# Fitting a minibinder to a carbamoyl phosphate synthase-like protein

How does a small protein cover an oily surface while accommodating the charges and backbone polar groups around it? That is the problem posed by this site on a carbamoyl phosphate synthase-like protein from Corynebacterium glaucum, where helices and loops bring aromatic, aliphatic and charged side chains close together.

The target sequence, which may be one domain of the protein: MTTTNPTYAADQRPHLPVVVKPRVSRGGRGVEVVETQDRFTEITDPGLIVQEFAPGEEFCPQLFISPTTGETEVVVLHKTAMKEGRVGNAAAVERATDQAVADLARETASAIGLTGPLDMDIRYTEAGRPVLLEVNARFGANSEHAPEILAAFLEEVA

The starting binder, 64 residues long: RRRFFLGDYKNVSFPELYRAVAEVERLFREEGLPPEEVIARIQQKYPGVLSEEKLRRIIRFFAR

Computed backbone of the complex, before any changes:
Amino acid sequence: MTTTNPTYAADQRPHLPVVVKPRVSRGGRGVEVVETQDRFTEITDPGLIVQEFAPGEEFCPQLFISPTTGETEVVVLHKTAMKEGRVGNAAAVERATDQAVADLARETASAIGLTGPLDMDIRYTEAGRPVLLEVNARFGANSEHAPEILAAFLEEVA
Amino acid sequence: RRRFFLGDYKNVSFPELYRAVAEVERLFREEGLPPEEVIARIQQKYPGVLSEEKLRRIIRFFAR
Repeated sequence: MTTTNPTYAADQRPHLPVVVKPRVSRGGRGVEVVETQDRFTEITDPGLIVQEFAPGEEFCPQLFISPTTGETEVVVLHKTAMKEGRVGNAAAVERATDQAVADLARETASAIGLTGPLDMDIRYTEAGRPVLLEVNARFGANSEHAPEILAAFLEEVA
Repeated sequence: RRRFFLGDYKNVSFPELYRAVAEVERLFREEGLPPEEVIARIQQKYPGVLSEEKLRRIIRFFAR
């Protein structure tokens, strides 16, 4: 009862991890991601609610745009490995074929007018739409997993 | 043109080539080192990976 809400029956333990937060909050104060049952049982404040934490899907498309021809190479990578928590930075990426992510990456680069190697972070909302989180105009660490990007660059400077 | 092209670099491992190019980018664009210093450091750290001629072309690209 103290840490439960309508999502969970009072005599059941939650599927961890969970988000524990005040029923009434301002600016997200008091929000905690609870990773362990031991920590969960320490939370007795009746003013807190418990919600299952759903991991967000995030992509890191890698791009190369030729400054001479405008030709664009795009490799979509999916952040797939979560460490112990389903929260935080991805531990691994894999190649993906996601046209909506690729299209957003191309449109973003064109709208900004950037060329050369680009590294982006894009995440799907719960409504199912991809949204841009970040753009870096450089070889990203993830482009090591997308050799096409370096190949396009080397062809450009050949 | 659609294929992965590494012709001039067939005797260099991809991870080493990637790291060398990424470090040229960092040293030149992020740290602001002059081209001669960048070339010297890359040739010392990654011997035989990129010729001086290729390094100058790469630096010219990053100077755009």

Every structure here, and the effect of every swap, comes from computational prediction rather than measurement. Each trial alters the best design so far, called the reference, and is compared with it. The starting binder is the first reference.

## Trial 1

What happens when p.Tyr18Arg/p.Phe62Lys puts positive charges in the binder's first and third helices?

Predicted affinity is far lower, and the swaps are dropped. In the reference, Tyr18 lies against target Phe139, Ser143 and Glu144 and hydrogen-bonds to the backbone of target Gly140, while binder Phe62 meets target Phe139 and Phe153. The variant cannot be placed reliably on the target. Burying charges beside aromatic rings is probably costly, though neither swap can be blamed alone.

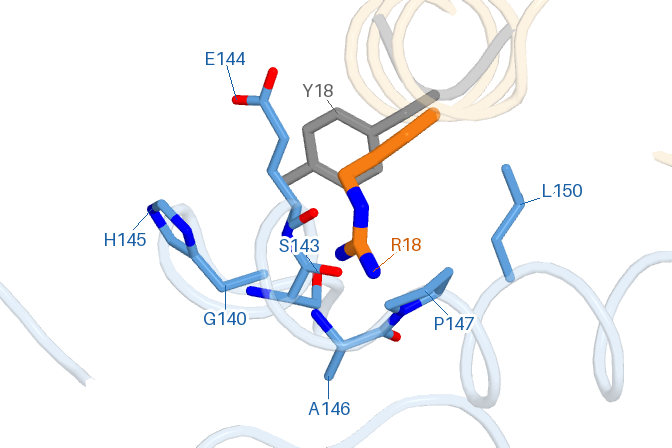
The p.Tyr18Arg variant is laid onto the earlier pose, with the old side chain gray, the new one orange and target residues, including Gly140, Ser143 and Glu144, blue. The close-ups each come from a single predicted structure, whose polar contacts are dashed; the text counts only contacts that most of the models share.

## Trial 2

How does the binder fare with the loop swaps p.Tyr9Phe/p.Arg64Leu?

It ranks far lower, so the reference stands. Phe9 keeps the contact that tyrosine makes with target Leu154, but Leu64, at the binder's end, gives up arginine's contact with target Pro67. That loss or the missing hydroxyl may matter, although these modest differences do not readily explain so large a fall.

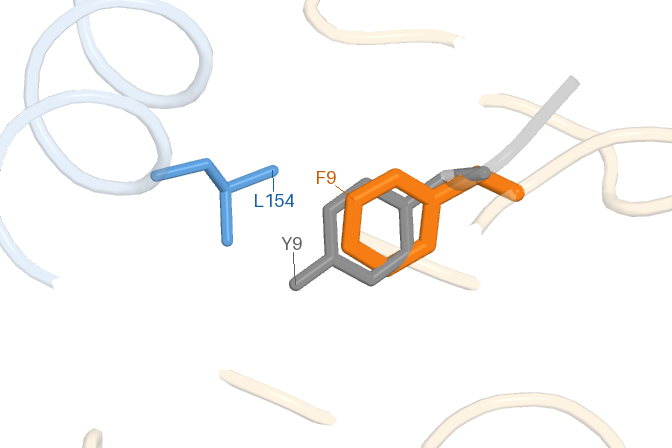
The p.Tyr9Phe swap is shown beside target Leu154.

## Trial 3

What does p.Val21Tyr do in the first helix?

It is predicted to diminish binding sharply and is discarded. Val21 nestles among target Phe139, Leu150 and Phe153, whereas the tyrosine variant has no dependable bound arrangement. The likely reason is fit: a space suited to a small, branched hydrocarbon may not admit a long ring with a polar tip.

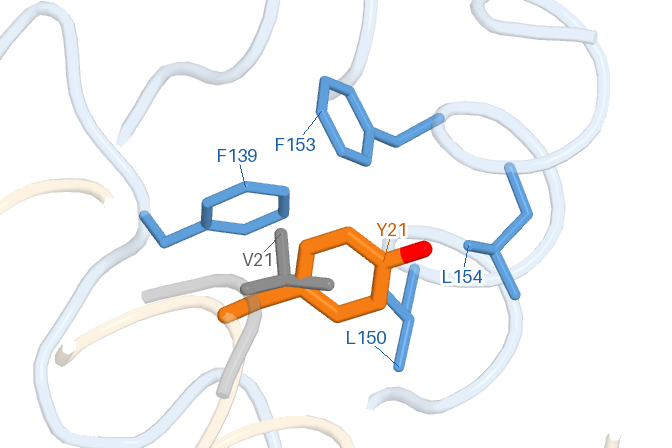
The p.Val21Tyr swap appears with target Phe139, Leu150, Phe153 and Leu154.

## Trial 4

What follows from p.Glu25Ser/p.Arg64Tyr, which removes charges from the first helix and the chain's end?

Predicted affinity is much lower, and neither swap is kept. Glu25 rests against target Arg138 and Phe139 and hydrogen-bonds to the latter's backbone. Ser25 makes no lasting contact, plausibly because it is too short. Tyr64 also loses the contact with target Pro67, so the cost cannot be assigned to one position.

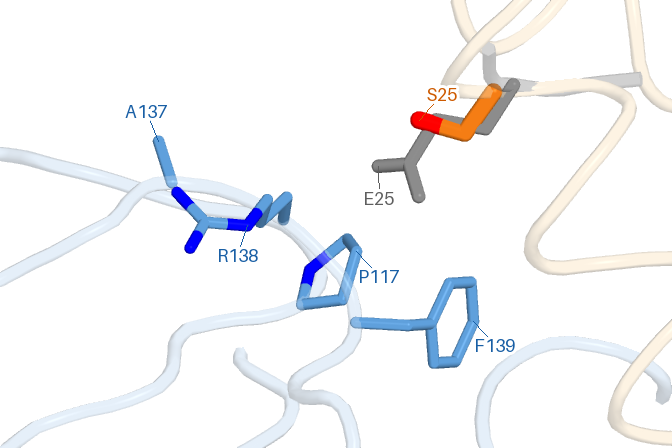
Target Pro117, Ala137, Arg138 and Phe139 are drawn around p.Glu25Ser.

## Trial 5

Does p.Pro34Ser, in a binder loop, alter the ranking?

The variant ranks about the same and is not adopted. Neither proline nor serine engages the target consistently here, which may explain the tolerance. Elsewhere, binder Leu6 gains a contact with target Ala151 without evident benefit.

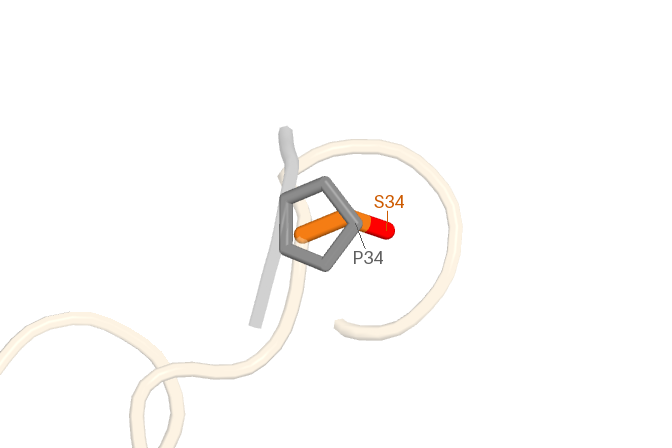
The p.Pro34Ser swap is shown with no target residue near enough to draw.

## Trial 6

How does the design respond to p.Arg29Pro in the first helix?

Predicted affinity is essentially unchanged, and the reference stays. Arg29 only grazes target Ala137, and proline has no regular partner. Binder Arg57 picks up target Val157, while binder Tyr18 loses target Phe139. Proline often disrupts helices, but no net penalty appears at this peripheral position.

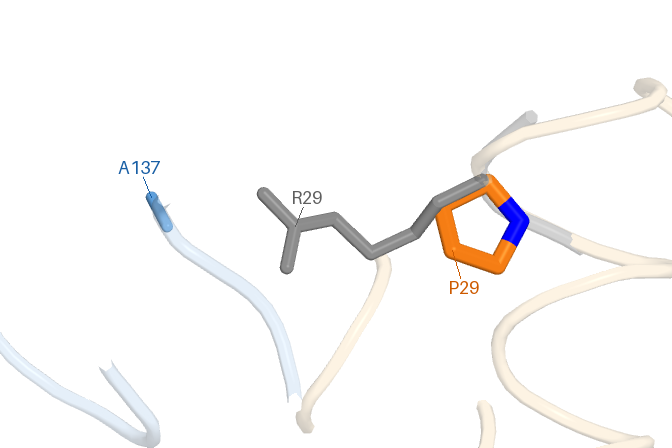
The p.Arg29Pro swap is shown near target Ala137.

## Trial 7

What comes of p.Phe5Gly/p.Glu16Asp, which trims residues in the opening loop and first helix?

The pair is predicted to boost binding, and this variant becomes the reference. Phe5 only brushes target Ala151, Gly5 has no persistent contact, and neither acid at position 16 engages the target. Binder Leu6 now settles against target Ala151, but that also happens in trial 5 without a gain. Glycine may let the loop sit more comfortably, yet the contacts neither explain the improvement nor show which swap supplies it.

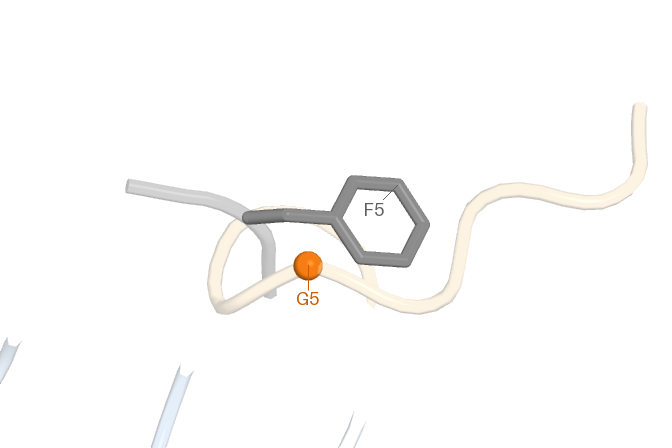
The p.Phe5Gly swap appears with no target residue within drawing range.

## Trial 8

Where does p.Pro15Arg/p.Phe61Leu, in the first and third helices, leave the design?

It ranks far lower and is set aside. Phe61 spans target Phe64, Pro67, Gly116, Pro117, Phe153, Glu156 and Val157. Of these, leucine reaches only Phe153, Glu156 and Val157. Either residue at binder position 15 merely skims target Glu144. New contacts, from binder Phe4 to target Ala151 and binder Ile58 to target Val157, do not compensate. Losing the broad ring is a plausible cause, though replacing proline could also affect the helix.

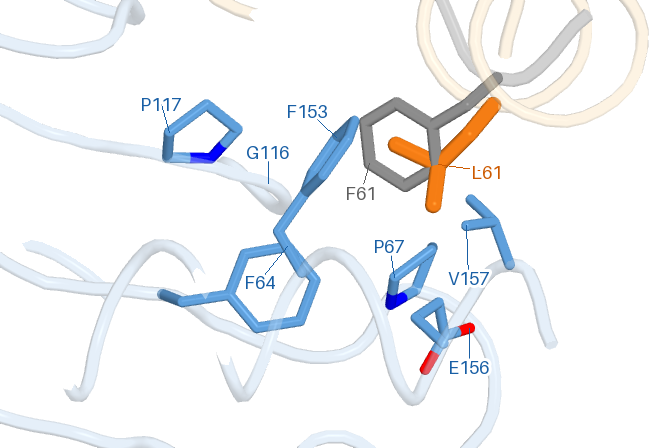
The p.Phe61Leu swap is shown among target residues including Phe64, Pro67, Pro117 and Phe153.

## Trial 9

What is the effect of removing a hydroxyl with p.Tyr18Phe?

Predicted affinity is higher, and the swap joins the reference. Before the swap, Tyr18 hydrogen-bonds to target Ser143 as well as the target Gly140 backbone. Phenylalanine gives up those bonds, keeps its ring against target Phe139, Ser143 and Glu144, and adds target Leu150. A hydroxyl must shed water to enter an interface, and its hydrogen bonds here may not repay that cost. A preference for a nonpolar ring would also fit the arginine variant in trial 1.

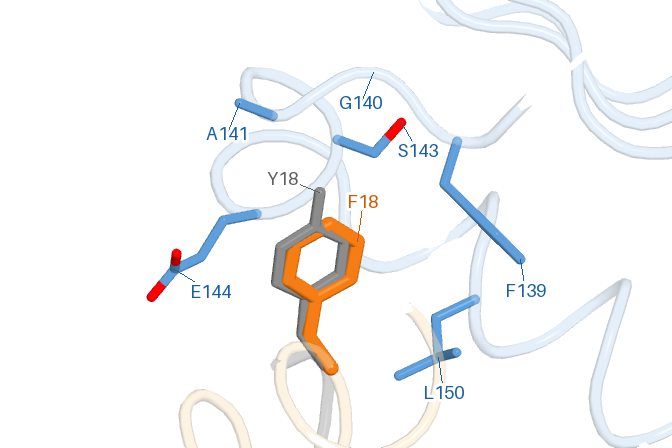
The p.Tyr18Phe swap appears with target residues including Phe139, Gly140, Ser143, Glu144 and Leu150.

## Trial 10

Does exchanging one positive side chain for another, p.Arg57Lys, matter in the third helix?

The ranking hardly moves, so arginine stays. Arg57 lies along target Val157 and Ala158 and hydrogen-bonds to the latter's backbone, while lysine makes only glancing contact with them. These interactions at the target chain's end therefore seem to contribute little.

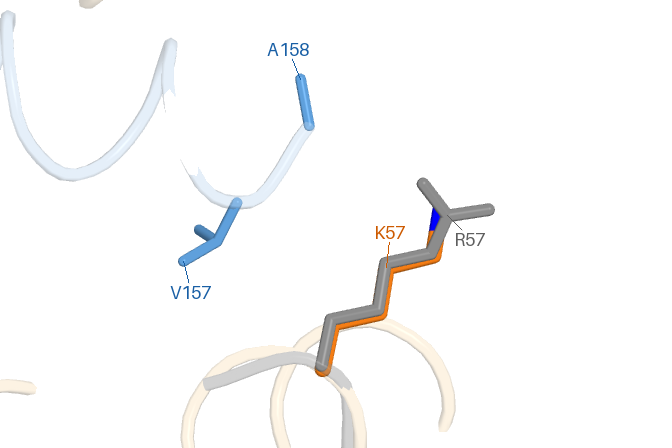
Target Val157 and Ala158 are drawn beside p.Arg57Lys.

## Trial 11

What does p.Leu6Phe bring to the opening loop?

Predicted binding holds about level, and leucine is retained. Leu6 touches target Ala151, and the ring extends that reach to target Pro147 and Leu150. Meanwhile, binder Phe18 loses target Leu150, so the swap may simply redistribute coverage of the same surface.

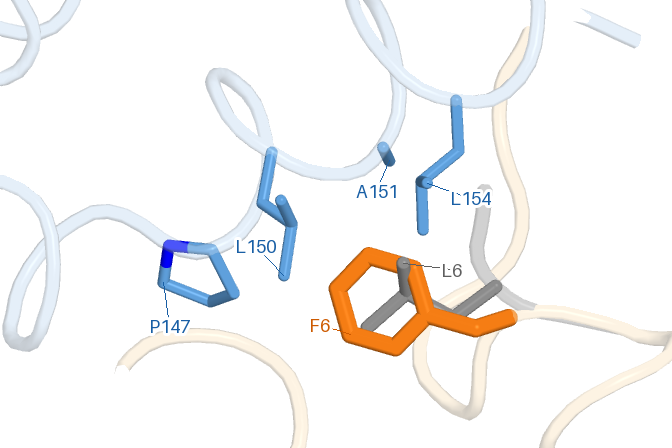
The p.Leu6Phe swap is shown with target Pro147, Leu150, Ala151 and Leu154.

## Trial 12

How does p.Gly5Val, in the same loop, compare with the reference?

It ranks about equally and is not carried forward. Gly5 sits just within reach of target Ala151, whereas valine leans on target Glu155. Since a branched residue serves about as well, glycine's special flexibility is unlikely to be the whole explanation for trial 7.

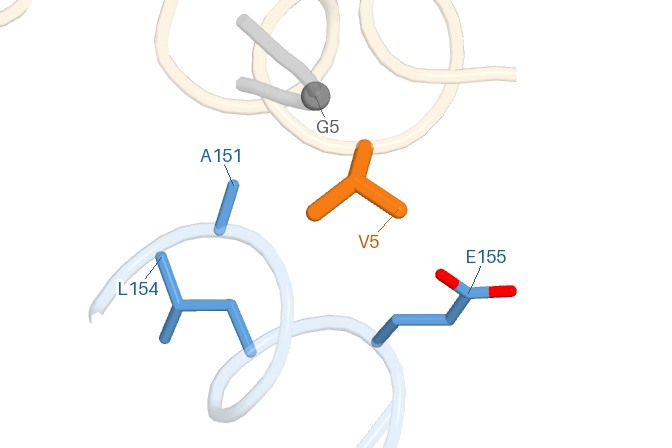
For p.Gly5Val, the old binder is laid onto the new pose beside target Ala151, Leu154 and Glu155.

## Trial 13

What results from p.Arg19Lys/p.Glu25Ala, both in the first helix?

Predicted affinity is lower, and the reference stands. Arg19 forms a salt bridge with target Glu144 that lysine, despite its like charge, does not maintain. Ala25 loses glutamate's contacts with target Arg138 and Phe139, including the backbone hydrogen bond, and binder Phe62 also parts from target Phe139. Reach and geometry probably matter for these polar links, though their separate contributions are unresolved.

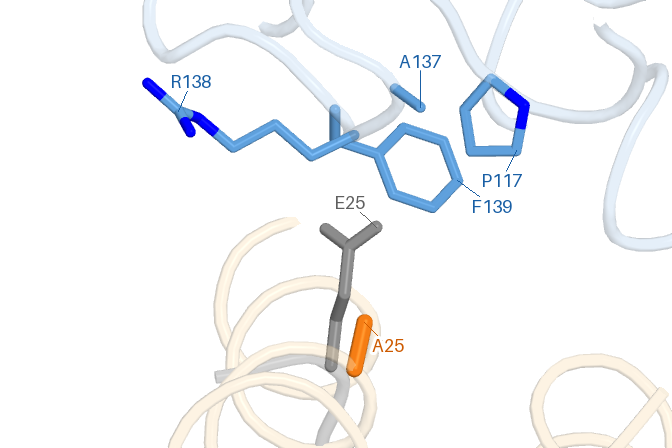
The p.Glu25Ala swap appears beside target Pro117, Ala137, Arg138 and Phe139.

## Trial 14

How do the large rings of p.Tyr9Trp/p.Arg29Tyr fare in the opening loop and first helix?

Together they are predicted to diminish binding greatly and are dropped. Trp9 loses tyrosine's contact with target Leu154, Tyr29 lacks arginine's faint touch on target Ala137, and binder Leu6 leaves target Ala151. Binder Phe4 gains that alanine, and binder Arg64 hydrogen-bonds to the target Thr115 backbone, without making up the difference. Since position 29 tolerates proline, tryptophan disturbing the loop is a reasonable suspicion, but it is not tested alone.

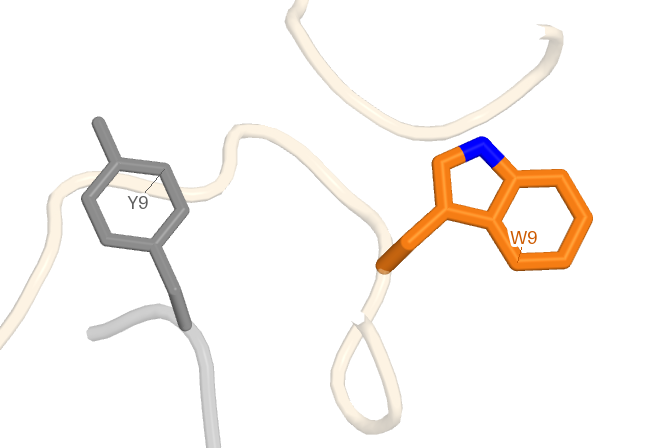
For p.Tyr9Trp, the old binder is laid onto the new pose, with no target residue close enough to show.

## Trial 15

What happens when p.Phe62Val places a smaller hydrophobic residue in the third helix?

The design ranks far lower, so phenylalanine remains. Its ring bridges target Phe139 and Phe153, while valine holds neither, and binder Glu25 also stops resting against target Phe139. This single swap suggests that being nonpolar is not enough at position 62: the side chain also needs a ring's reach or shape.

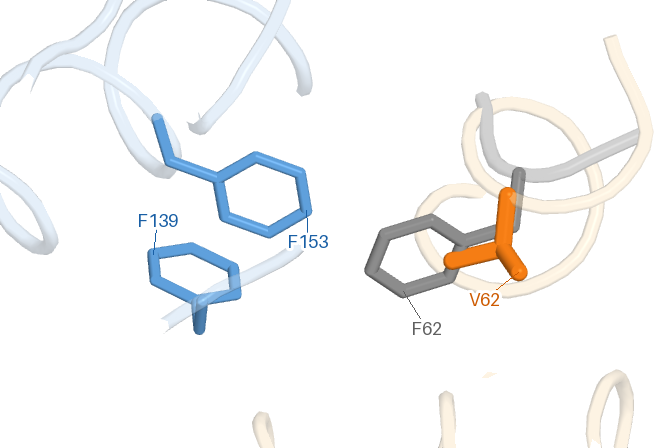
Target Phe139 and Phe153 are drawn with p.Phe62Val.

## Trial 16

What does p.Phe61Ala/p.Arg64Leu do near the binder's end?

Predicted affinity is lower, and the pair is not kept. Of the broad patch under Phe61, alanine retains only target Phe153 and Val157. Leu64 loses target Pro67, and binder Val21 loses target Phe139. Reduced coverage probably contributes. However, the fall is milder than in trials 2 and 8, where the accompanying swaps and references differ, which cautions against blaming those results on position 64 or 61 alone.

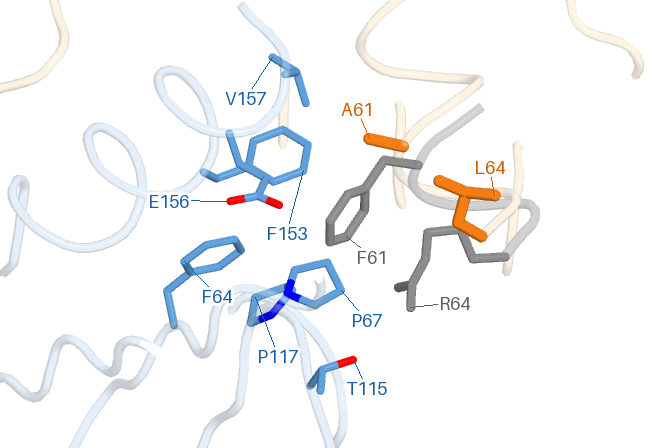
The swaps p.Phe61Ala/p.Arg64Leu appear with target residues including Phe64, Pro67, Phe153 and Val157.

## What the target favors

The best design carries p.Phe5Gly/p.Glu16Asp/p.Tyr18Phe, from trials 7 and 9. It ranks far higher than the starting binder, and its interface is predicted with confidence.

Its sequence: RRRFGLGDYKNVSFPDLFRAVAEVERLFREEGLPPEEVIARIQQKYPGVLSEEKLRRIIRFFAR

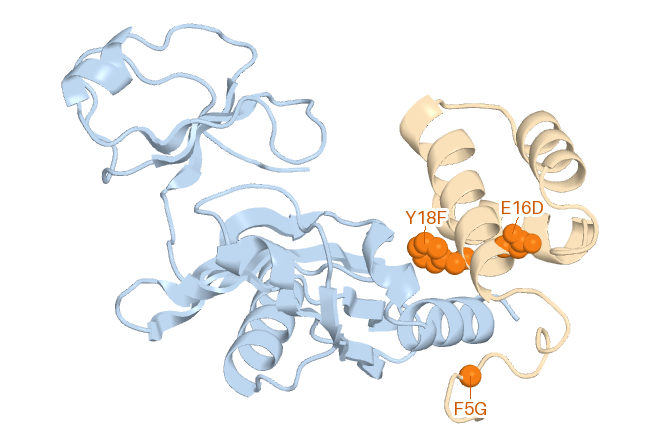
The whole final complex shows the target in pale blue and the binder in pale orange, with side chains that differ from the start as orange spheres.

The predictions favor a closely fitted hydrophobic face over target Phe139, Leu150 and Phe153. Single swaps give the clearest guidance for the binder: phenylalanine over tyrosine at 18, compact valine over tyrosine at 21, and phenylalanine over valine at 62. Binder Phe4, Phe14, Leu17 and Ile58 extend this face but are untested.

Paired swaps support, less directly, keeping binder Phe61 across the patch around target Pro117, binder Tyr9 against target Leu154, and binder Arg64 beside target Pro67. They also favor long polar side chains at the rim, with binder Arg19 reaching target Glu144 and binder Glu25 reaching the target Phe139 backbone.

Binder positions 5, 6, 29, 34 and 57 each tolerate a substitution, and extra contacts there need not raise predicted affinity. The predictions argue against putting charges in the hydrophobic center, crowding position 21, shrinking the rings at 61 and 62, or shortening the polar links at 19 and 25.